The target was the FAD-binding FR-type domain of ferredoxin–NADP reductase A from Sorangium cellulosum.

Target sequence: PGYTEETVLEVHHWTDKLFTLKTTRSPSFRFANGQFCMMGLVVAGKPLVRAYSLASANHEETLEFFSIKVPNGPLTSRLQHIAVGETILVGKRATGTLTIG

Starting antibody Fv, numbered sequentially along each chain: VH: QVQLVQSGAEVKKPGASVKVSCKAFGYKFIKRATHWVRQAPGQGLEWVGWIIPKFGITKYAQKFQGRVTMTRDTSISTAYMELSRLRSDDTAVYYCARGHQNQPSGALEVWGQGTMVTVSS VL: DIQMTQSPSSVSASVGDRVTIACRASQDNSGPYNWYQQRPGKAPQLLIYAADDLASGVPSRFSGSGSGTDFTLTINSLQPEDFATYYCQQRYGDMTTFGGGTKLEIK

Computed backbone of the complex, before any changes:
Amino acid sequence: PGYTEETVLEVHHWTDKLFTLKTTRSPSFRFANGQFCMMGLVVAGKPLVRAYSLASANHEETLEFFSIKVPNGPLTSRLQHIAVGETILVGKRATGTLTIG
Amino acid sequence: QVQLVQSGAEVKKPGASVKVSCKAFGYKFIKRATHWVRQAPGQGLEWVGWIIPKFGITKYAQKFQGRVTMTRDTSISTAYMELSRLRSDDTAVYYCARGHQNQPSGALEVWGQGTMVTVSS
Amino acid sequence: DIQMTQSPSSVSASVGDRVTIACRASQDNSGPYNWYQQRPGKAPQLLIYAADDLASGVPSRFSGSGSGTDFTLTINSLQPEDFATYYCQQRYGDMTTFGGGTKLEIK
Repeated sequence: PGYTEETVLEVHHWTDKLFTLKTTRSPSFRFANGQFCMMGLVVAGKPLVRAYSLASANHEETLEFFSIKVPNGPLTSRLQHIAVGETILVGKRATGTLTIG
Repeated sequence: QVQLVQSGAEVKKPGASVKVSCKAFGYKFIKRATHWVRQAPGQGLEWVGWIIPKFGITKYAQKFQGRVTMTRDTSISTAYMELSRLRSDDTAVYYCARGHQNQPSGALEVWGQGTMVTVSS
Repeated sequence: DIQMTQSPSSVSASVGDRVTIACRASQDNSGPYNWYQQRPGKAPQLLIYAADDLASGVPSRFSGSGSGTDFTLTINSLQPEDFATYYCQQRYGDMTTFGGGTKLEIK
């Protein structure tokens, strides 16, 4: 699936384990409550993305993500260093429901 | 082809202002921060600040706070840097640059050709 | 405010030599470090990002390393086209700072 590039507008580190980031949003991006959004970076020339719940309302002009800081996590070990003005990848389509046993 | 094309050289007197332009080609200008970096003759690189075109959000290096204004015109994919109350030590080549794509590196990946600004009486 | 100190300020070396350039940050802020090459009369070009990753099209004779406050750029088997000035750079928060530069002269 395709990705858009979105610009980081705010980064807030709440604890040594949790941070949030706010980004631009494609005008065409849509999601339903309870769906996940693929988000990530380019690593070694390839997309590295994970599913994230959105913290923002569907009507807002921006997207907001919560992320934990996993010390050896392949995405979050990099993503935690993101700064305002840098870009991330956001999936163009919302992911369906995650079913957990 | 991704590139940044800057306005031509300027000669100014002390106390004047200069406005340098930087036109983006080949990428979504509105979605990417544009940085400004200067280099005085024979000297190193000095970061001036950045602008995020979508909302016009800026950040300036402390040294330039109060004298620099960064703006943009998204309809023509162009960023501007205006420096006021010019002094002779503002003589430099002024570069615009775009940040590294989808990397939390802080790196400046694409650079304009530079604009020489000479401040002399 | 973070200061970046590069050493040496200049170095003269022969084709085929191994050259190492050092950069030290005044504080450890865990921010990423990057290296640029600037040839005379040209804009800088990104060489290495995030301490040790080569930018697109950069030859493998260039490598970077380091952590904390001490970072190095190494050029193995120096080539004539490597005549340039090299800058380190760190982003800390939403601010950026550059080292003073190292001029590499090739005989």

All structures and binding effects here came from computation, not measurement.

The first variant combined heavy Asn102Thr, heavy Ser105Arg and light Arg91Asn, and its complex was predicted to form far less readily than the starting design's. Heavy Asn102 had hydrogen-bonded to target Glu5, Val42 and Thr87. Light Arg91 had formed a salt bridge with target Glu86, which heavy Ser105 only grazed. The variant could not be placed reliably, so the lost charge pair was only a possible cause.

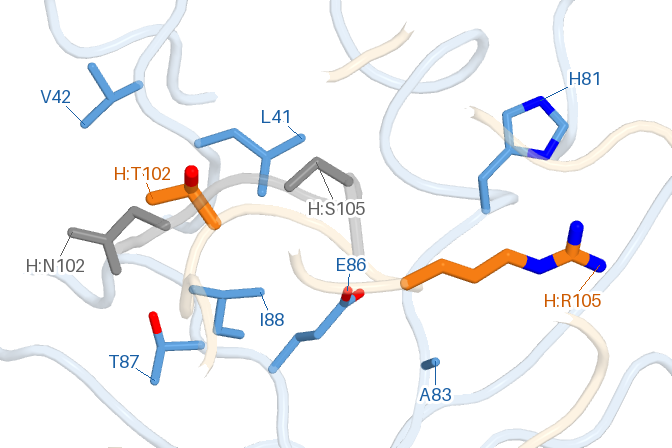
Heavy Asn102Thr and Ser105Arg, overlaid on the earlier pose near target Val42, Glu86 and Thr87, with old side chains gray, new ones orange and target residues blue. Here and below, any dashes link polar atoms that lie close in one sampled model; the description keeps to bonds found in a majority of the models.

With heavy Arg32Asp, His100Thr and Pro104Asp, predicted affinity fell far below that of the incumbent, still the starting design. Heavy Arg32 had paired with target Glu5, heavy His100 had no stable partner, and heavy Pro104 had nestled against target Leu41, Arg78, His81 and Ile82. No dependable structure emerged, but the aspartates plausibly put negative charge beside a glutamate and against partly hydrophobic surface.

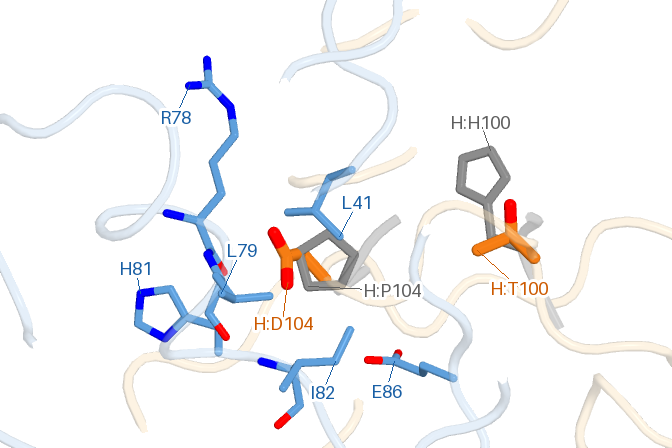
Heavy Pro104Asp and His100Thr, overlaid on the earlier pose near target Leu41, Arg78 and Ile82.

Heavy Gln101Arg, in CDR-H3, improved predicted binding. Glutamine had hydrogen-bonded to target Glu5, whereas arginine formed a salt bridge with it. That attraction apparently outweighed the loss of hydrogen bonds from heavy Lys31 and Gln103 to the target backbone. This variant became the incumbent.

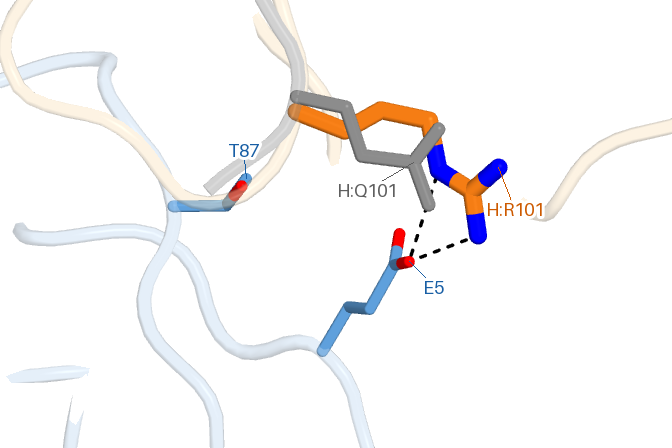
Heavy Gln101Arg beside target Glu5 and Thr87.

After heavy Gln103Phe, the complex was expected to form far less readily. Glutamine had only skimmed the surface, while phenylalanine pressed against target Leu41, Arg78, His81, Ile82 and Glu86. Heavy Lys31, Arg32 and Ala33 all lost packing, suggesting that accommodating the ring unsettled CDR-H1.

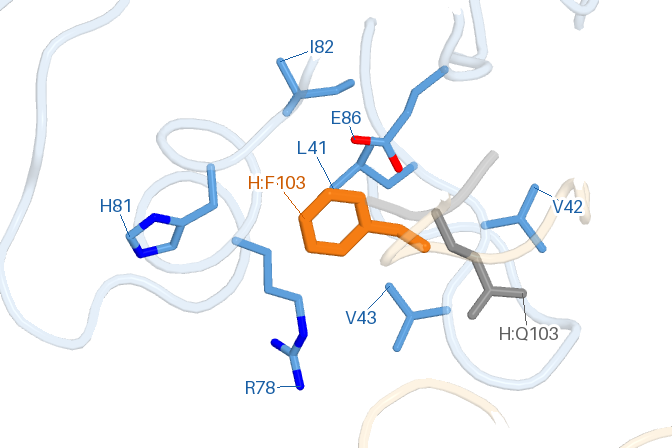
Heavy Gln103Phe among target Leu41, Arg78, His81 and Ile82.

The computed affinity with heavy Asn102Gly, Gln103Tyr and Pro104Leu trailed the incumbent's by a wide margin. These substitutions removed asparagine's side-chain bonds to target Glu5 and Thr87, enlarged a lightly engaged glutamine and replaced the well-packed proline. The new contacts were uncertain, though losing proline's rigidity may have loosened the loop.

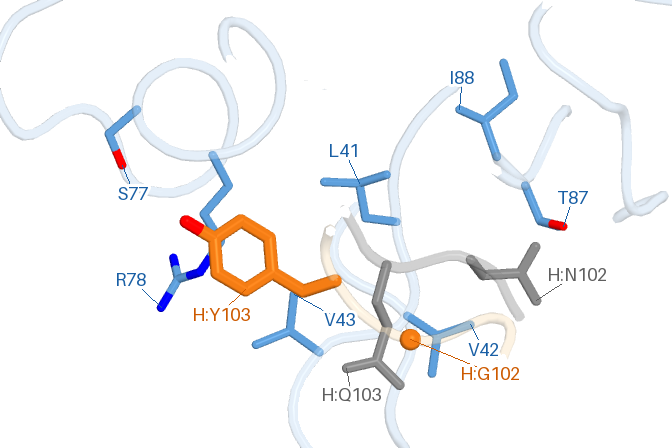
Heavy Gln103Tyr and Asn102Gly near target Val42, Arg78 and Thr87.

Heavy Ile30Thr, Arg101Gln and Asn102Gly together sharply reduced modelled binding. Heavy Ile30 had made no lasting contact, but heavy Arg101 and Asn102 had both engaged target Glu5. Weakening both attachments was a likely cause, although no trustworthy pose was available to confirm it.

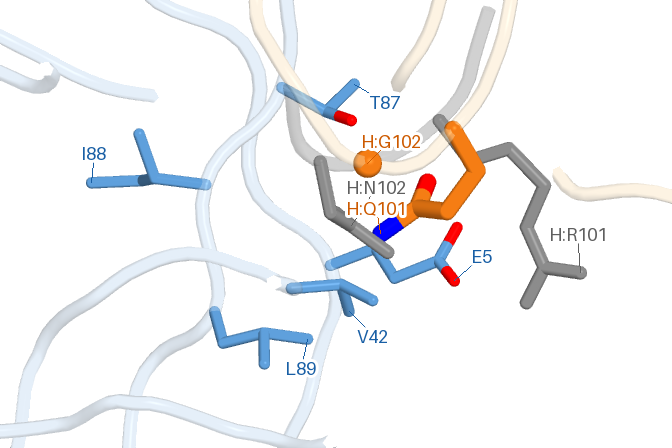
Heavy Asn102Gly and Arg101Gln, overlaid on the earlier pose near target Glu5, Val42 and Thr87.

With heavy Phe55Tyr, Asn102Gly and Ser105Tyr, the complex was predicted to form more readily. Heavy Tyr55 still lay against target Leu9 but left Thr62, and heavy Tyr105 packed against target His81, where serine had merely brushed Glu86. Heavy Gly102 gave up asparagine's side-chain contacts yet kept the backbone hydrogen bonds to target Val42 and Thr87, and heavy Gln103 gained bonds to those same residues. Glycine perhaps let the loop settle against the target's strands, but no substitution could be credited alone. All three entered the incumbent.

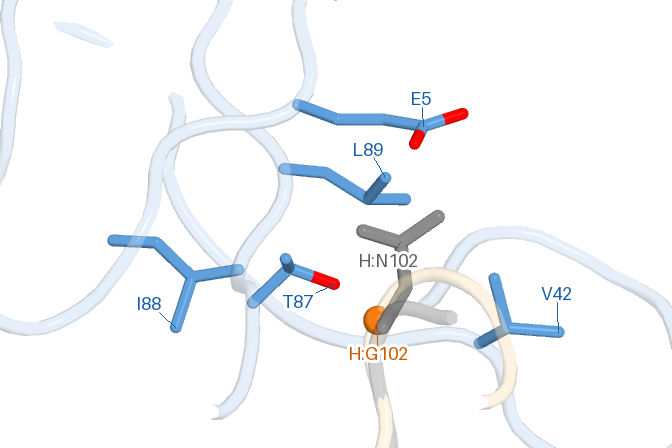
Heavy Asn102Gly beside target Glu5, Val42 and Thr87.

The predicted affinity conferred by light Asp53Thr roughly equalled the incumbent's. Either side chain scarcely reached target Ala44, so the charge seemed unimportant there. The aspartate stayed.

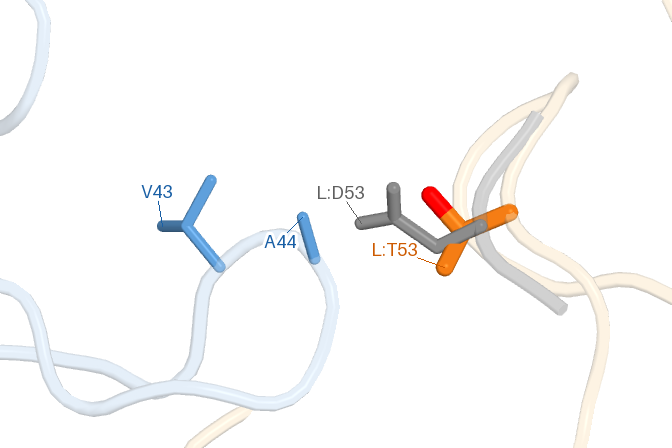
Light Asp53Thr near target Val43 and Ala44.

Heavy Arg32Gln, heavy Ile52Gln and light Tyr49Met greatly reduced computed binding. Heavy Arg32 had supplied a salt bridge to target Glu5, and heavy Ile52 had covered target Thr7 and Gly85, while light Tyr49 was peripheral. The variant's placement was unresolved, but neutral, polar glutamine presumably replaced neither the charge nor the hydrophobic packing.

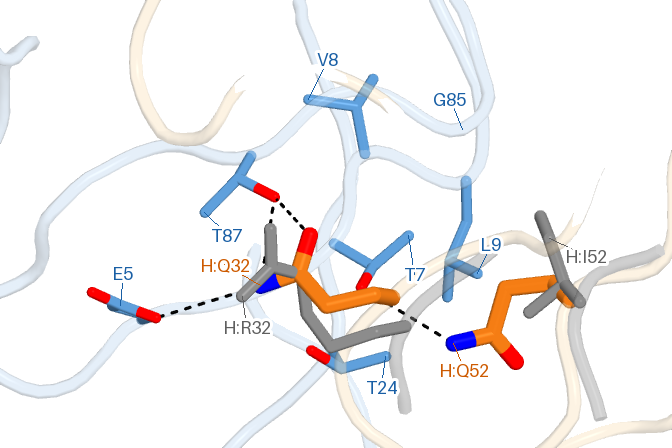
Heavy Ile52Gln and Arg32Gln near target Glu5, Thr7 and Gly85.

A binder carrying heavy Gly106Val, light Tyr49His and light Asp53Ser was expected to associate far less readily. Both light residues had sat at the fringe near target Ala44, whereas the backbone of heavy Gly106 had hydrogen-bonded to target Glu86. A branched side chain may have disturbed that approach, though the structure was too uncertain to tell.

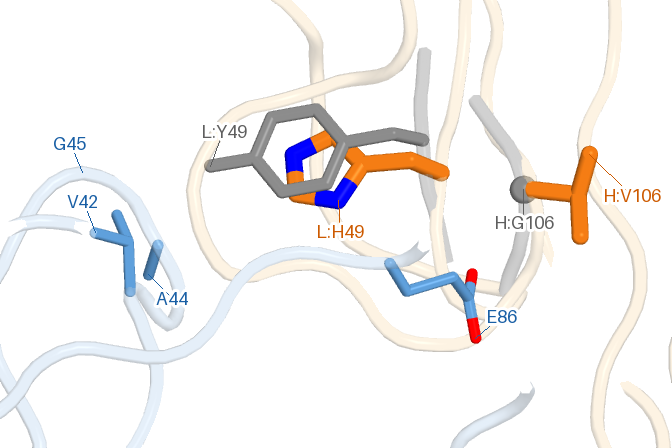
Heavy Gly106Val and light Tyr49His near target Ala44 and Glu86.

Heavy Arg101Tyr left modelled affinity far behind the incumbent's. Tyrosine preserved the packing against target Glu5, Val42 and Leu89, but lost the salt bridge to Glu5. Together with the earlier glutamine comparison, this pointed to positive charge as arginine's advantage.

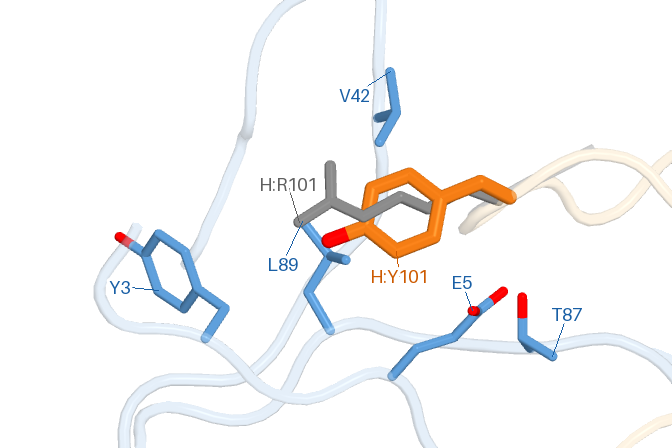
Heavy Arg101Tyr beside target Glu5, Val42 and Leu89.

Heavy Arg32Lys, His100Leu and Pro104Trp cut predicted binding steeply. Lysine retained the charge that had paired with target Glu5, and histidine had hardly met target Thr87. Suspicion therefore fell on the bulky tryptophan, where proline had fitted against target Leu41, Arg78 and Ile82, but no reliable pose tested that idea.

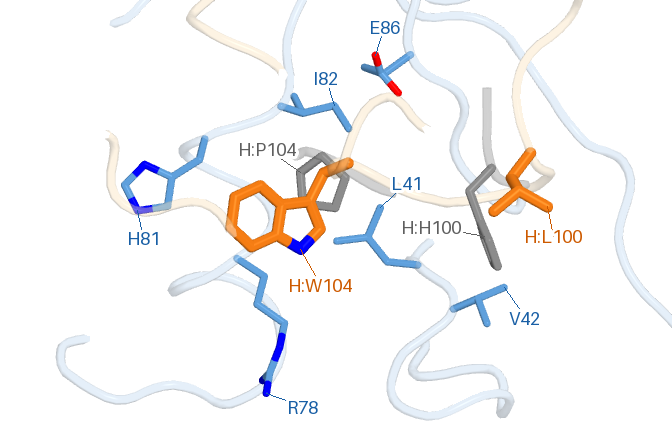
Heavy Pro104Trp and His100Leu near target Leu41, Arg78 and Ile82.

With heavy Arg32His, heavy Gly102Gln and light Asp53Trp, the complex was computed to form far less readily. Mostly neutral histidine probably could not maintain the salt bridge to target Glu5, and glutamine added bulk where the loop's backbone had met target Val42 and Thr87. Light Asp53 had been marginal. The new contacts remained undetermined.

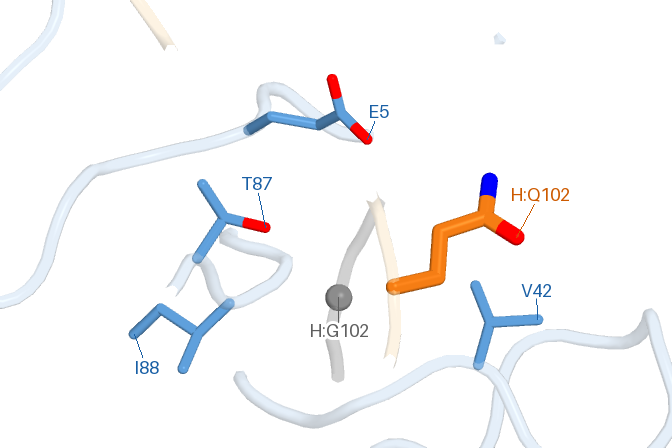
Heavy Gly102Gln near target Glu5, Val42 and Thr87.

The expected affinity with heavy Ile52Leu, Pro104Leu and Tyr105Ser fell far short of the incumbent's. All three original residues had provided packing: isoleucine against target Thr7 and Gly85, proline against the target's Leu41 patch, and tyrosine against target His81. No convincing arrangement was found, but since the leucines remained hydrophobic, altered shape or the missing aromatic ring may have mattered.

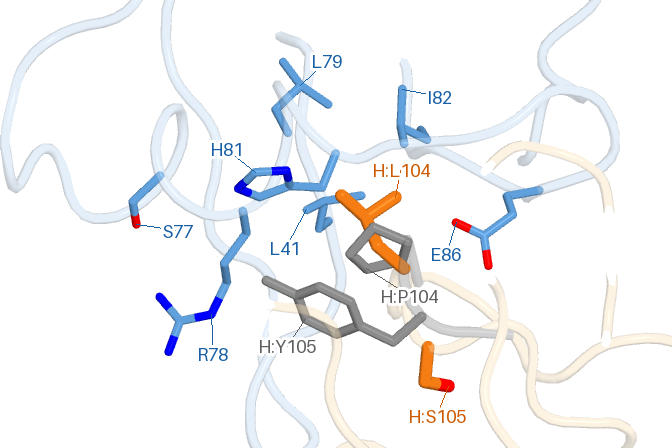
Heavy Pro104Leu and Tyr105Ser near target Leu41, His81 and Ile82.

Heavy Ala33Ser reduced predicted binding. Serine kept alanine's contact with target Gly85 and added a hydrogen bond to its backbone, so the contacts did not explain the decline. Stripping water from the hydroxyl may have cost more than the bond returned.

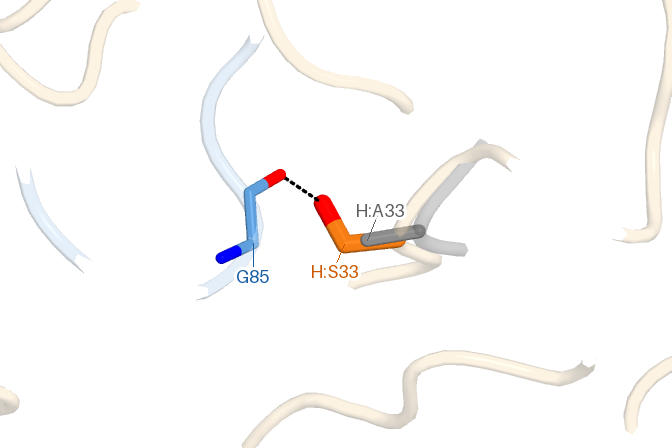
Heavy Ala33Ser beside target Gly85.

After heavy Arg32Tyr, Lys54His and Gly102Met, the complex was predicted to form far less readily. Heavy His54 met target Thr24, where lysine had only grazed Glu61, and heavy Met102 added broad packing around target Val42 and Leu89. However, heavy Tyr32 traded the salt bridge with target Glu5 for a hydrogen bond, and heavy Gln103 lost its backbone bond to target Thr87. Extra packing apparently could not compensate.

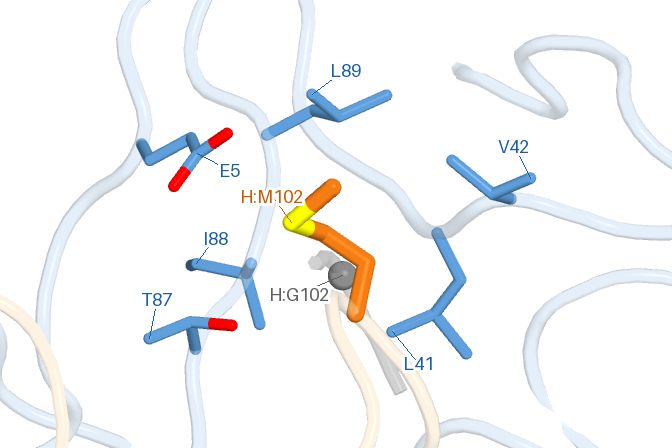
Heavy Gly102Met among target Glu5, Val42, Thr87 and Leu89.

Light Asp53Tyr gave a computed affinity about level with the incumbent's. Unlike the barely engaged aspartate, tyrosine rested on target Ala44 and hydrogen-bonded to target Arg78. Why these contacts brought no gain was unclear, and the substitution was not kept.

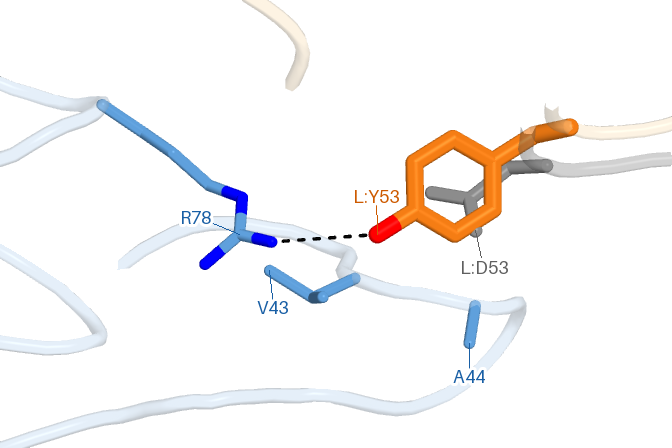
Light Asp53Tyr beside target Ala44 and Arg78.

The best design overall carried heavy Phe55Tyr, Gln101Arg, Asn102Gly and Ser105Tyr. It was predicted to bind far better than the start, with moderate confidence in the modelled interface.

Final sequence: VH: QVQLVQSGAEVKKPGASVKVSCKAFGYKFIKRATHWVRQAPGQGLEWVGWIIPKYGITKYAQKFQGRVTMTRDTSISTAYMELSRLRSDDTAVYYCARGHRGQPYGALEVWGQGTMVTVSS VL: DIQMTQSPSSVSASVGDRVTIACRASQDNSGPYNWYQQRPGKAPQLLIYAADDLASGVPSRFSGSGSGTDFTLTINSLQPEDFATYYCQQRYGDMTTFGGGTKLEIK

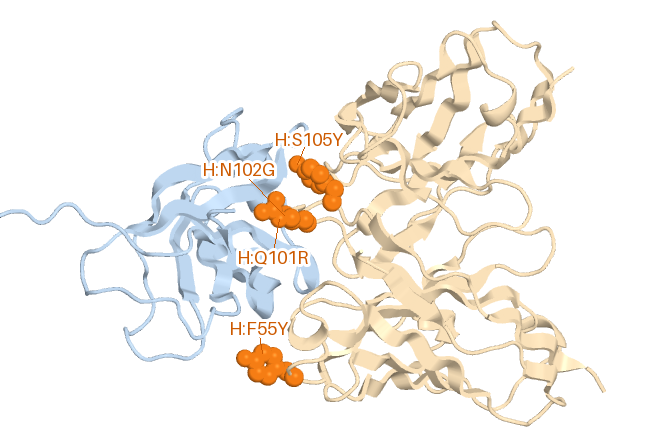
The whole final complex, with the target pale blue, the binder pale orange and side chains differing from the start as orange spheres.

Taken together, the predictions favored positive charges facing the target's glutamates: heavy Arg101 and Arg32 at target Glu5, heavy Lys31 at target Glu6, and light Arg91 at target Glu86. Of these, only heavy Arg101 was tested in isolation. They also favored a CDR-H3 that bonded through its backbone, with heavy Gly102, Gln103 and Gly106 along target Val42, Thr87 and Glu86, compact heavy Pro104 against target Leu41 and Ile82, and aromatic heavy Tyr105 on target His81. Heavy Ala33, Trp50, Ile52 and Tyr55 supplied largely nonpolar packing around target Gly85, Val84, Thr7 and Leu9, while light position 53 tolerated change without benefit.

The predictions disfavored losing the charge at heavy 101, phenylalanine at heavy 103 and serine at heavy 33. Less certainly, because those substitutions came in groups, they also argued against replacing heavy Arg32 or Pro104, or adding bulk at heavy Gly102 or Gly106.